The binder covered a patch on the PPOX class F420-dependent oxidoreductase from Kineococcus where a largely hydrophobic helix lies beside short stretches of strand and several loops bearing aromatic and charged side chains. Binding was never measured, and every structure and outcome described here was computed.

Target sequence: MTTSPSAQDLLAATSYVLLTTFRKDGRAVPTPIWVAPMDGRMVAYTGADSGKVKRIRRDGRVLLAPCTARGKPLGDSVEGRATLLAPEDVPAVRAAVAAKYGLVYRLFAVGQRLAGLVGRGHADDASAALELRVGASGAA

The starting design, a helical minibinder of 71 residues: DDDDEDTAASLVRQLAFFGEAAHRFVFYGGDYDDVDTSVLPSRLRRMYLDDDFSIEAFARELQRRIERYLQ

Predicted starting complex, target first:
Amino acid sequence: MTTSPSAQDLLAATSYVLLTTFRKDGRAVPTPIWVAPMDGRMVAYTGADSGKVKRIRRDGRVLLAPCTARGKPLGDSVEGRATLLAPEDVPAVRAAVAAKYGLVYRLFAVGQRLAGLVGRGHADDASAALELRVGASGAA
Amino acid sequence: DDDDEDTAASLVRQLAFFGEAAHRFVFYGGDYDDVDTSVLPSRLRRMYLDDDFSIEAFARELQRRIERYLQ
């Protein structure tokens, strides 16, 4: 049995990952994201109408690095690929994220519901699920 | 702004703030131009405005306040 974590295992365990996606003109757009391990994969969910999802639909090439909540890099970027998962996968991915973040996630989820109830919220935000794989994206 | 004065309504506002702020950080890359921090007690406001803002530390302080209220 292996005892050494892979680069992907290390990233899946870190608190935040800086996910860098690319605009059509090639400009890099780094954003922090929550990630979680799920069945040997690294997964995330995010806003379905976010810029990162739009960019990934066009081009799944990404960079991945550990980061702070505000997106300050804490280590070197590695090349990777992001793939949009089916909408049916969102509940399982959300559960994996909830399992990783524990109380922080629960307070966040309650807070989101309360924000919606007081008229401040974005209660209609749809989620999209992503798989993130570490590895060179250059094979054409 | 008084730690001794948390009410149910005050805690609801603090939780709502946390949900909105963490959502913006995690899902949309941290756009906060119009976030109203005046709803926060001074300790949470200082934590949020710190250059080294930590979502985990903020959540832990909020948990402490909830637990104190419920004792």

At the start, the binder's first helix ran along target residues Leu107, Phe108 and Leu114 and reached Trp34 and Tyr45. Its second helix and the following loop met the target's Arg70, and its third helix lay against the target's Tyr16, Leu103 and Val104. Each step was made on the best design so far and compared with it.

Step 1 was V26E/D50K. Val26, in the binder's first helix, rested on target Trp34, while binder loop residue Asp50 only grazed target Arg70. Predicted affinity was lower, and the edits were dropped. Glu26 formed a hydrogen bond with target Tyr45 and a salt bridge with target Arg94, but binder Phe27 lost its packing against the target's Tyr45 and Phe108. Lys50 stayed peripheral. The new polar bonds probably did not repay the loss of hydrophobic contact.

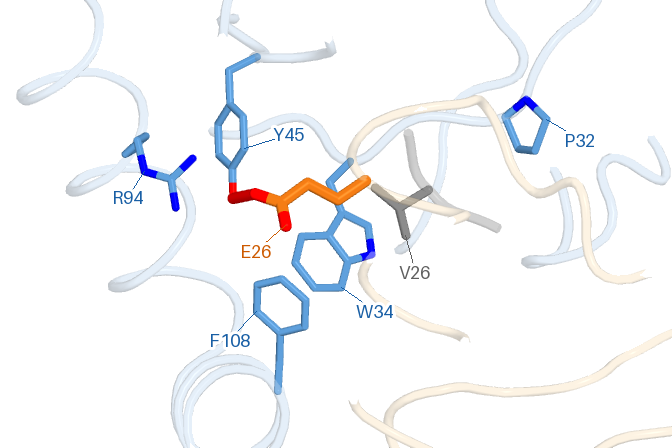
V26E, with the old side chain in gray, the new one in orange, and target residues including Trp34, Tyr45 and Arg94 in blue. Each close-up shows one of several predicted models, with close polar atoms joined by dashes; the text goes by what most predictions agree on, which may be fewer bonds.

Step 2, H23G/F27L, changed two residues of the first helix. His23 had touched target Phe108 and hydrogen-bonded to target Gln112 and Asp125; Phe27 had lain against the target's Tyr45, Thr46 and Phe108. The pair gave higher predicted affinity and was kept. Gly23 made little contact, Leu27 still held Tyr45 and Phe108, and binder Val26 gained target Tyr16. Smaller side chains may have let the helix settle better, though neither edit can be credited alone.

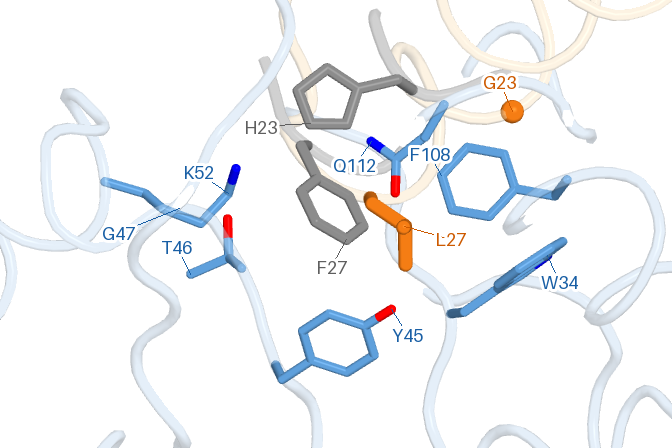
H23G/F27L with target Tyr45, Thr46, Phe108 and Gln112.

In step 3, A59K replaced an alanine of the binder's third helix that sat against target Val104. Predicted affinity was far lower, so alanine stayed. The binder could no longer be placed reliably on the target. A long, charged side chain presumably could not be accommodated so close to a hydrophobic surface.

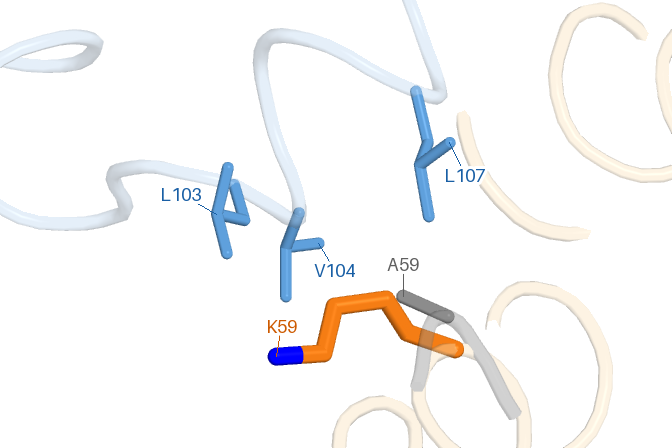
A59K with target Leu103, Val104 and Leu107.

Step 4 made Y48W in the second helix, where the tyrosine had a backbone hydrogen bond with target Arg70. Predicted affinity was essentially unchanged, and the edit was not adopted. Trp48 kept the bond, while binder Phe53 and Ile55 picked up target Ala69 and Val104, respectively. One aromatic residue apparently served about as well as the other.

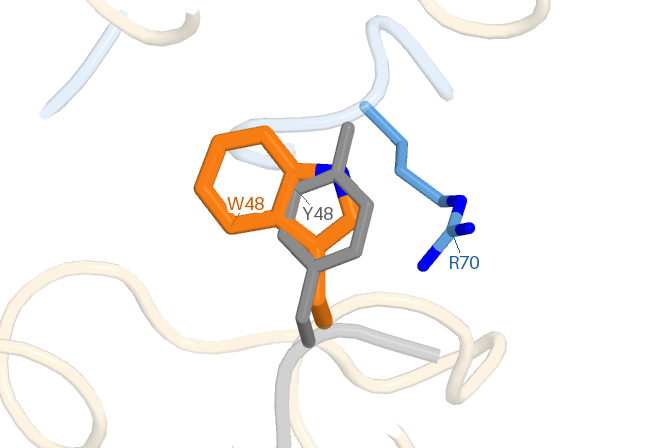
Y48W beside target Arg70.

Step 5 applied F18M/L27A to the first helix. Phe18 had covered target Leu107 and Phe108, and Leu27 had contacted target Tyr45 and Phe108. With predicted affinity lower, both edits were discarded. Met18 touched the target's Val104 and Leu107 but not Phe108. Ala27 made backbone hydrogen bonds with target Thr46, Gly47 and Lys52 but lacked the leucine's packing. Both edits withdrew contact from Phe108, a plausible cause of the decline.

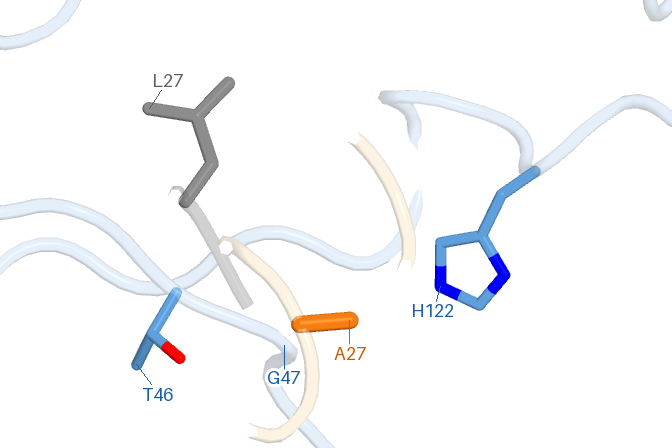
L27A with target Thr46, Gly47 and His122, the old binder overlaid on the new pose.

In step 6, G23F/L27E replaced the glycine that skimmed target Phe108 and the leucine that lay on target Tyr45 and Phe108. The result was lower predicted affinity, and the pair was set aside. Phe23 reached the target's Phe108 and Ala123. Glu27 touched target Thr46 and bonded to the backbone of target Gly47, leaving both aromatic rings. Charge at 27, bulk at 23, or both may have been responsible.

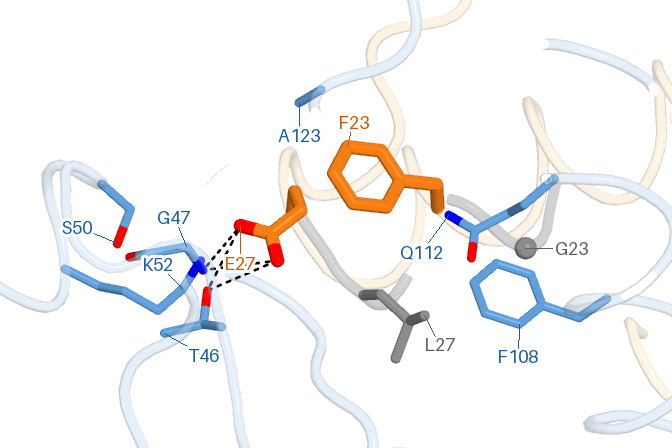
G23F/L27E with target Thr46, Gly47, Phe108 and Ala123, the old binder overlaid on the new pose.

Step 7 was V26F/D50S. Binder Val26 by now touched the target's Tyr16, Ile33 and Trp34, and binder Asp50 was still at the fringe of target Arg70. Predicted affinity came out higher, making this the best design so far. Phe26 kept the valine's partners and added target Pro32 and a backbone hydrogen bond with target Lys52. Nearby, binder Leu27 and Tyr28 gained contact with target Thr46 and Ser50. The new serine hardly touched Arg70, so a ring filling this aromatic patch is an attractive explanation, although the edits were not tested apart.

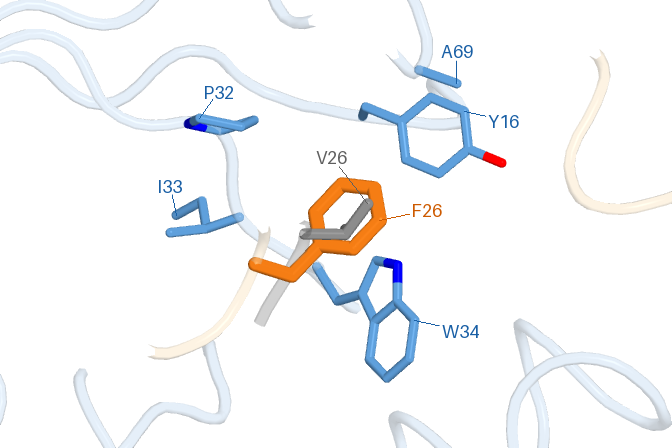
V26F with target Tyr16, Pro32, Ile33 and Trp34.

Step 8, F18V/E20D, shortened two side chains of the first helix. Phe18 had spanned target Val104, Leu107 and Phe108, and Glu20 had formed a salt bridge with target Arg120. This design had lower predicted affinity and was not kept. Asp20 preserved the salt bridge, but Val18 scarcely reached the target helix, and binder Glu56 lost Val104. The missing ring seems the likelier cause.

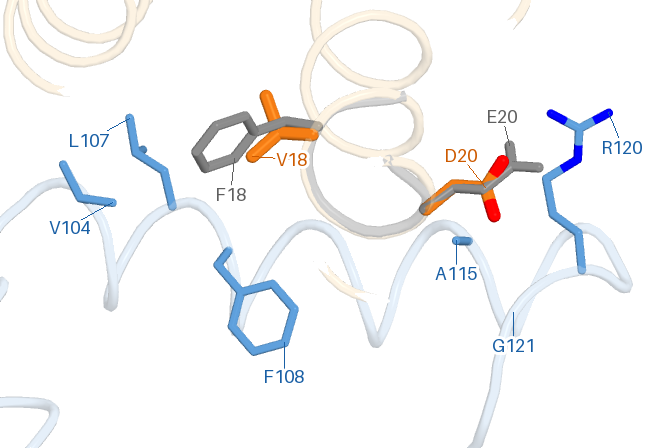
F18V/E20D with target Val104, Leu107, Phe108 and Arg120.

Step 9 introduced F26I/V35Y. Binder Phe26 had lain across the target's Tyr16, Pro32, Ile33 and Trp34, whereas Val35, in a binder loop, had no lasting contact. Predicted affinity was lower, and neither edit was retained. Ile26 held only Trp34, Tyr35 found no stable partner, and the third helix lost some packing. An aliphatic side chain probably could not cover this patch as the ring had.

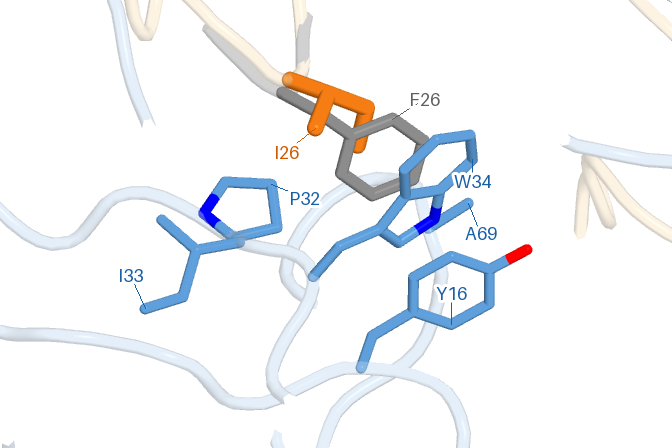
F26I with target Tyr16, Pro32, Ile33 and Trp34.

In step 10, L15F enlarged a leucine of the first helix that bridged target Leu107 and Leu114. The edit lowered predicted affinity and was dropped. Phe15 kept only Leu107, and binder residues 25, 28 and 59 each lost contact with a partner. The rigid ring may have fitted poorly enough to shift the binder.

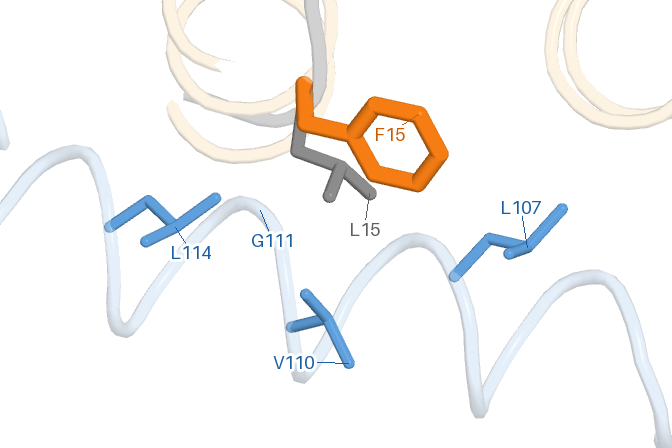
L15F with target Leu107, Val110, Gly111 and Leu114.

Step 11 made L62P/Q63M in the third helix, where Leu62 had touched target Leu107 and Gln63 had touched target Leu103. Predicted affinity was much lower, and the best design so far stood. No dependable binding arrangement emerged, leaving no contacts to interpret. Proline lacks the backbone hydrogen that a helix needs and probably disrupted this one, though the methionine may have contributed.

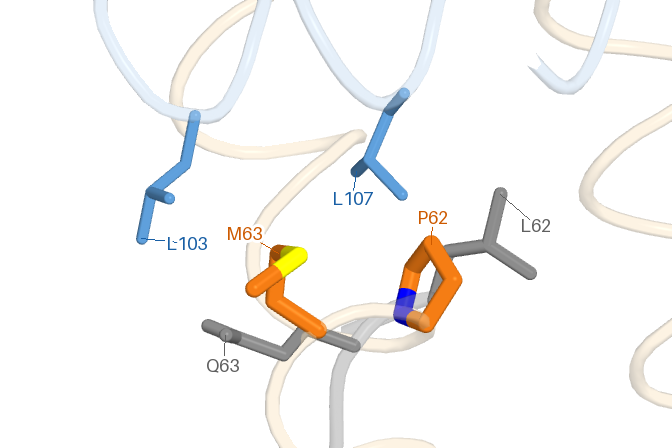
L62P/Q63M with target Leu103 and Leu107.

Step 12, F18Y/L62E, changed two binder residues that shared target Leu107, with Phe18 also meeting target Val104 and Phe108. Far lower predicted affinity ruled the pair out. Tyr18 stayed on Leu107 and Phe108 and hydrogen-bonded to the backbone of Val104, and Glu62 still touched Leu107. The contacts alone do not explain so large a drop, but a carboxylate held against a hydrophobic surface could.

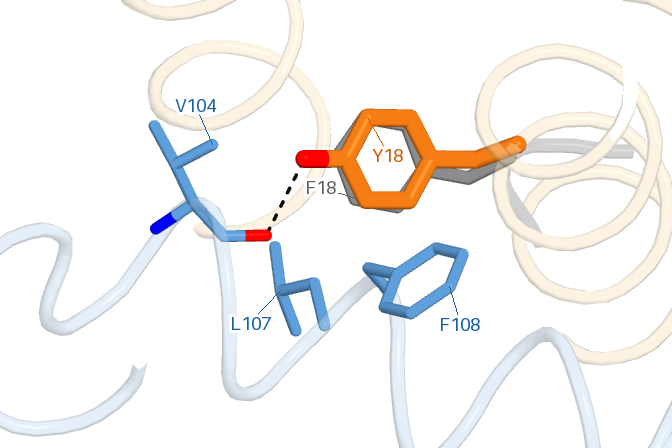
F18Y with target Val104, Leu107 and Phe108.

Step 13 was A59N, at the third-helix alanine that now nestled against target Leu103 and Val104. Predicted affinity was far lower with asparagine, which was discarded. Asn59 touched the target's Val104 and Leu107, while binder Leu15, Phe25 and Glu56 all lost packing. Together with A59K, this suggests that the site tolerates little extra size or polarity.

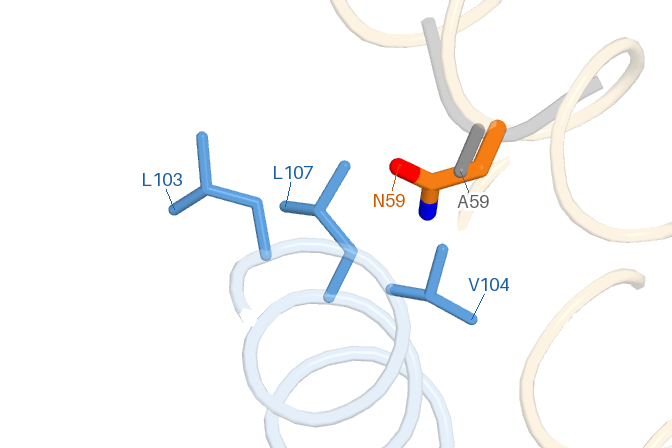
A59N with target Leu103, Val104 and Leu107.

In step 14, G19Y/V35E replaced a first-helix glycine that lightly brushed target Phe108, Gly111 and Gln112, along with the loop valine that had no regular partner. Predicted affinity ended up lower, so the edits were left behind. Tyr19 pressed against those target residues and Ala115, and Glu35 remained unengaged. Binder Ala16 lost target Leu114, and binder Phe25 lost target Pro32. The tyrosine may have acted as a wedge, although an effect of the added charge cannot be excluded.

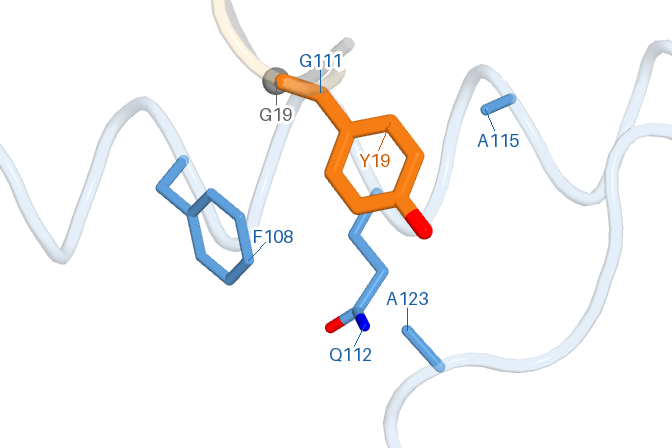
G19Y with target Phe108, Gly111, Gln112 and Ala115.

Step 15, Y48D, altered the second-helix tyrosine with the backbone hydrogen bond to target Arg70. Aspartate gave lower predicted affinity, and tyrosine stayed. The bond survived, so the contacts do not account for the result. Since tryptophan had been tolerated, a large ring here may support the binder's own fold.

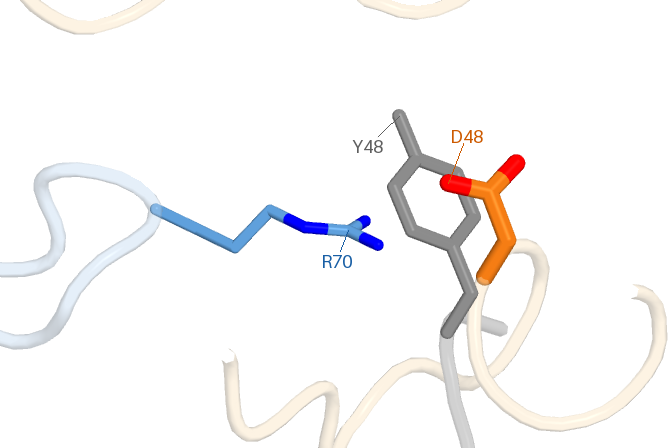
Y48D beside target Arg70.

Step 16 made F18Y/F25V in the first helix. Phe18 had rested on target Val104, Leu107 and Phe108, and Phe25 on target Pro32, Ala69 and Arg70. Predicted affinity was higher, and both edits were carried forward. Tyr18 again bonded to the backbone of Val104 while covering Leu107 and Phe108. Val25 made only faint contact, but binder Tyr32 now touched Ala69 and bonded to its backbone, perhaps using the vacated space, and binder Val12 gained target Leu114. Neither edit was isolated, but the contrast with step 12 points to L62E as the likely problem there.

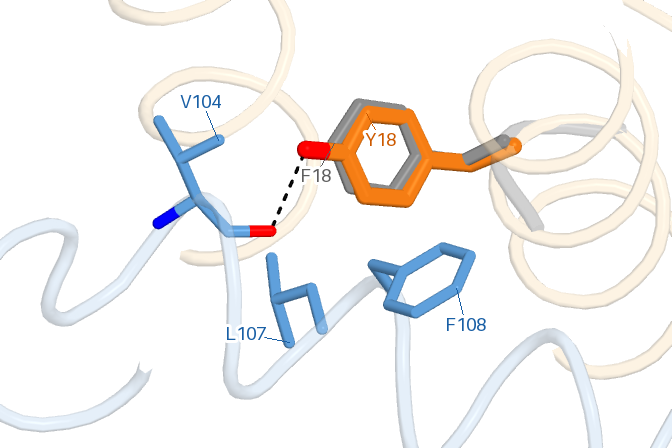
F18Y alongside target Val104, Leu107 and Phe108.

In step 17, A22I enlarged a first-helix alanine that touched target Trp34 and Phe108. With higher predicted affinity, this became the best design so far. Ile22 had the same partners, while binder Tyr28 gained target Asp49 and binder Phe26 lost target Ala69. The larger hydrophobic side chain probably filled the space by the two rings more completely.

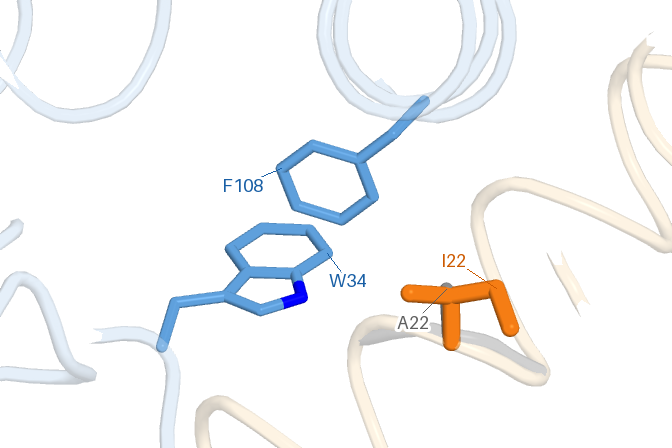
A22I with target Trp34 and Phe108.

Step 18 was V25G/L27I. Binder Val25 now leaned on target Pro32, and binder Leu27 on the target's Tyr45, Thr46 and Phe108. Predicted affinity was lower, and the pair was dropped. Gly25 hardly reached Pro32. Ile27 gained target Trp34 but gave up packing against Thr46 and a backbone bond with target Lys52. Binder Glu20 also lost its salt bridge, and binder Tyr28 traded target Asp49 and Ser50 for a hydrogen bond with Gln112. A flexible glycine and a differently branched side chain may have unsettled this end of the helix.

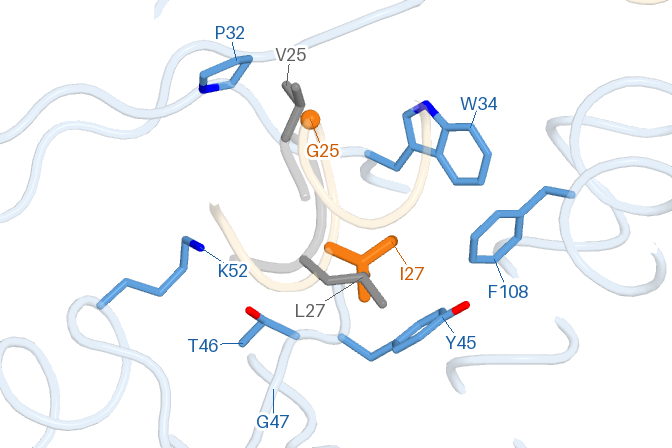
V25G/L27I with target Pro32, Trp34, Tyr45, Thr46 and Phe108.

The best design overall came from step 17 and carried F18Y/A22I/H23G/F25V/V26F/F27L/D50S. Its predicted affinity was far higher than that of the starting design, and its interface was modelled with confidence.

Final sequence: DDDDEDTAASLVRQLAFYGEAIGRVFLYGGDYDDVDTSVLPSRLRRMYLSDDFSIEAFARELQRRIERYLQ

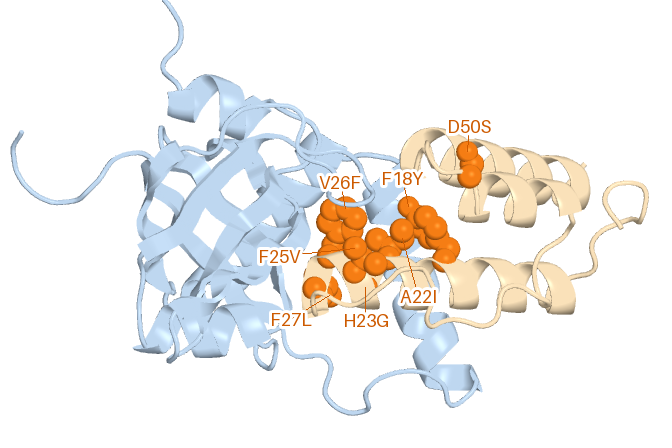
The whole final complex, with the target in pale blue, the binder in pale orange, and side chains that differ from the start as orange spheres.

The predictions favored a binder whose first helix laid closely fitted, mostly hydrophobic side chains across the target's Trp34, Leu107 and Phe108. That meant leucine at binder position 15, an aromatic ring at 18, isoleucine at 22, phenylalanine at 26 and leucine at 27, with glycine at 19 and 23 and valine at 25. Of these, only 15 and 22 were tested by single edits. In the third helix they favored alanine at 59 and leucine at 62, facing the target's Leu103, Val104 and Leu107, and in the second an aromatic residue at 48. Polar contacts accompanied this packing, including binder Glu20 with target Arg120 and binder Tyr18 and Tyr32 with the target backbone.

The predictions went most strongly against larger, polar residues at binder position 59 and designs with proline or glutamate at 62. They also disfavored phenylalanine at 15, aspartate at 48, and designs that put charge at 26 or 27, removed the ring at 18 or 26, or crowded 19 or 23, even when the new side chain made contacts of its own.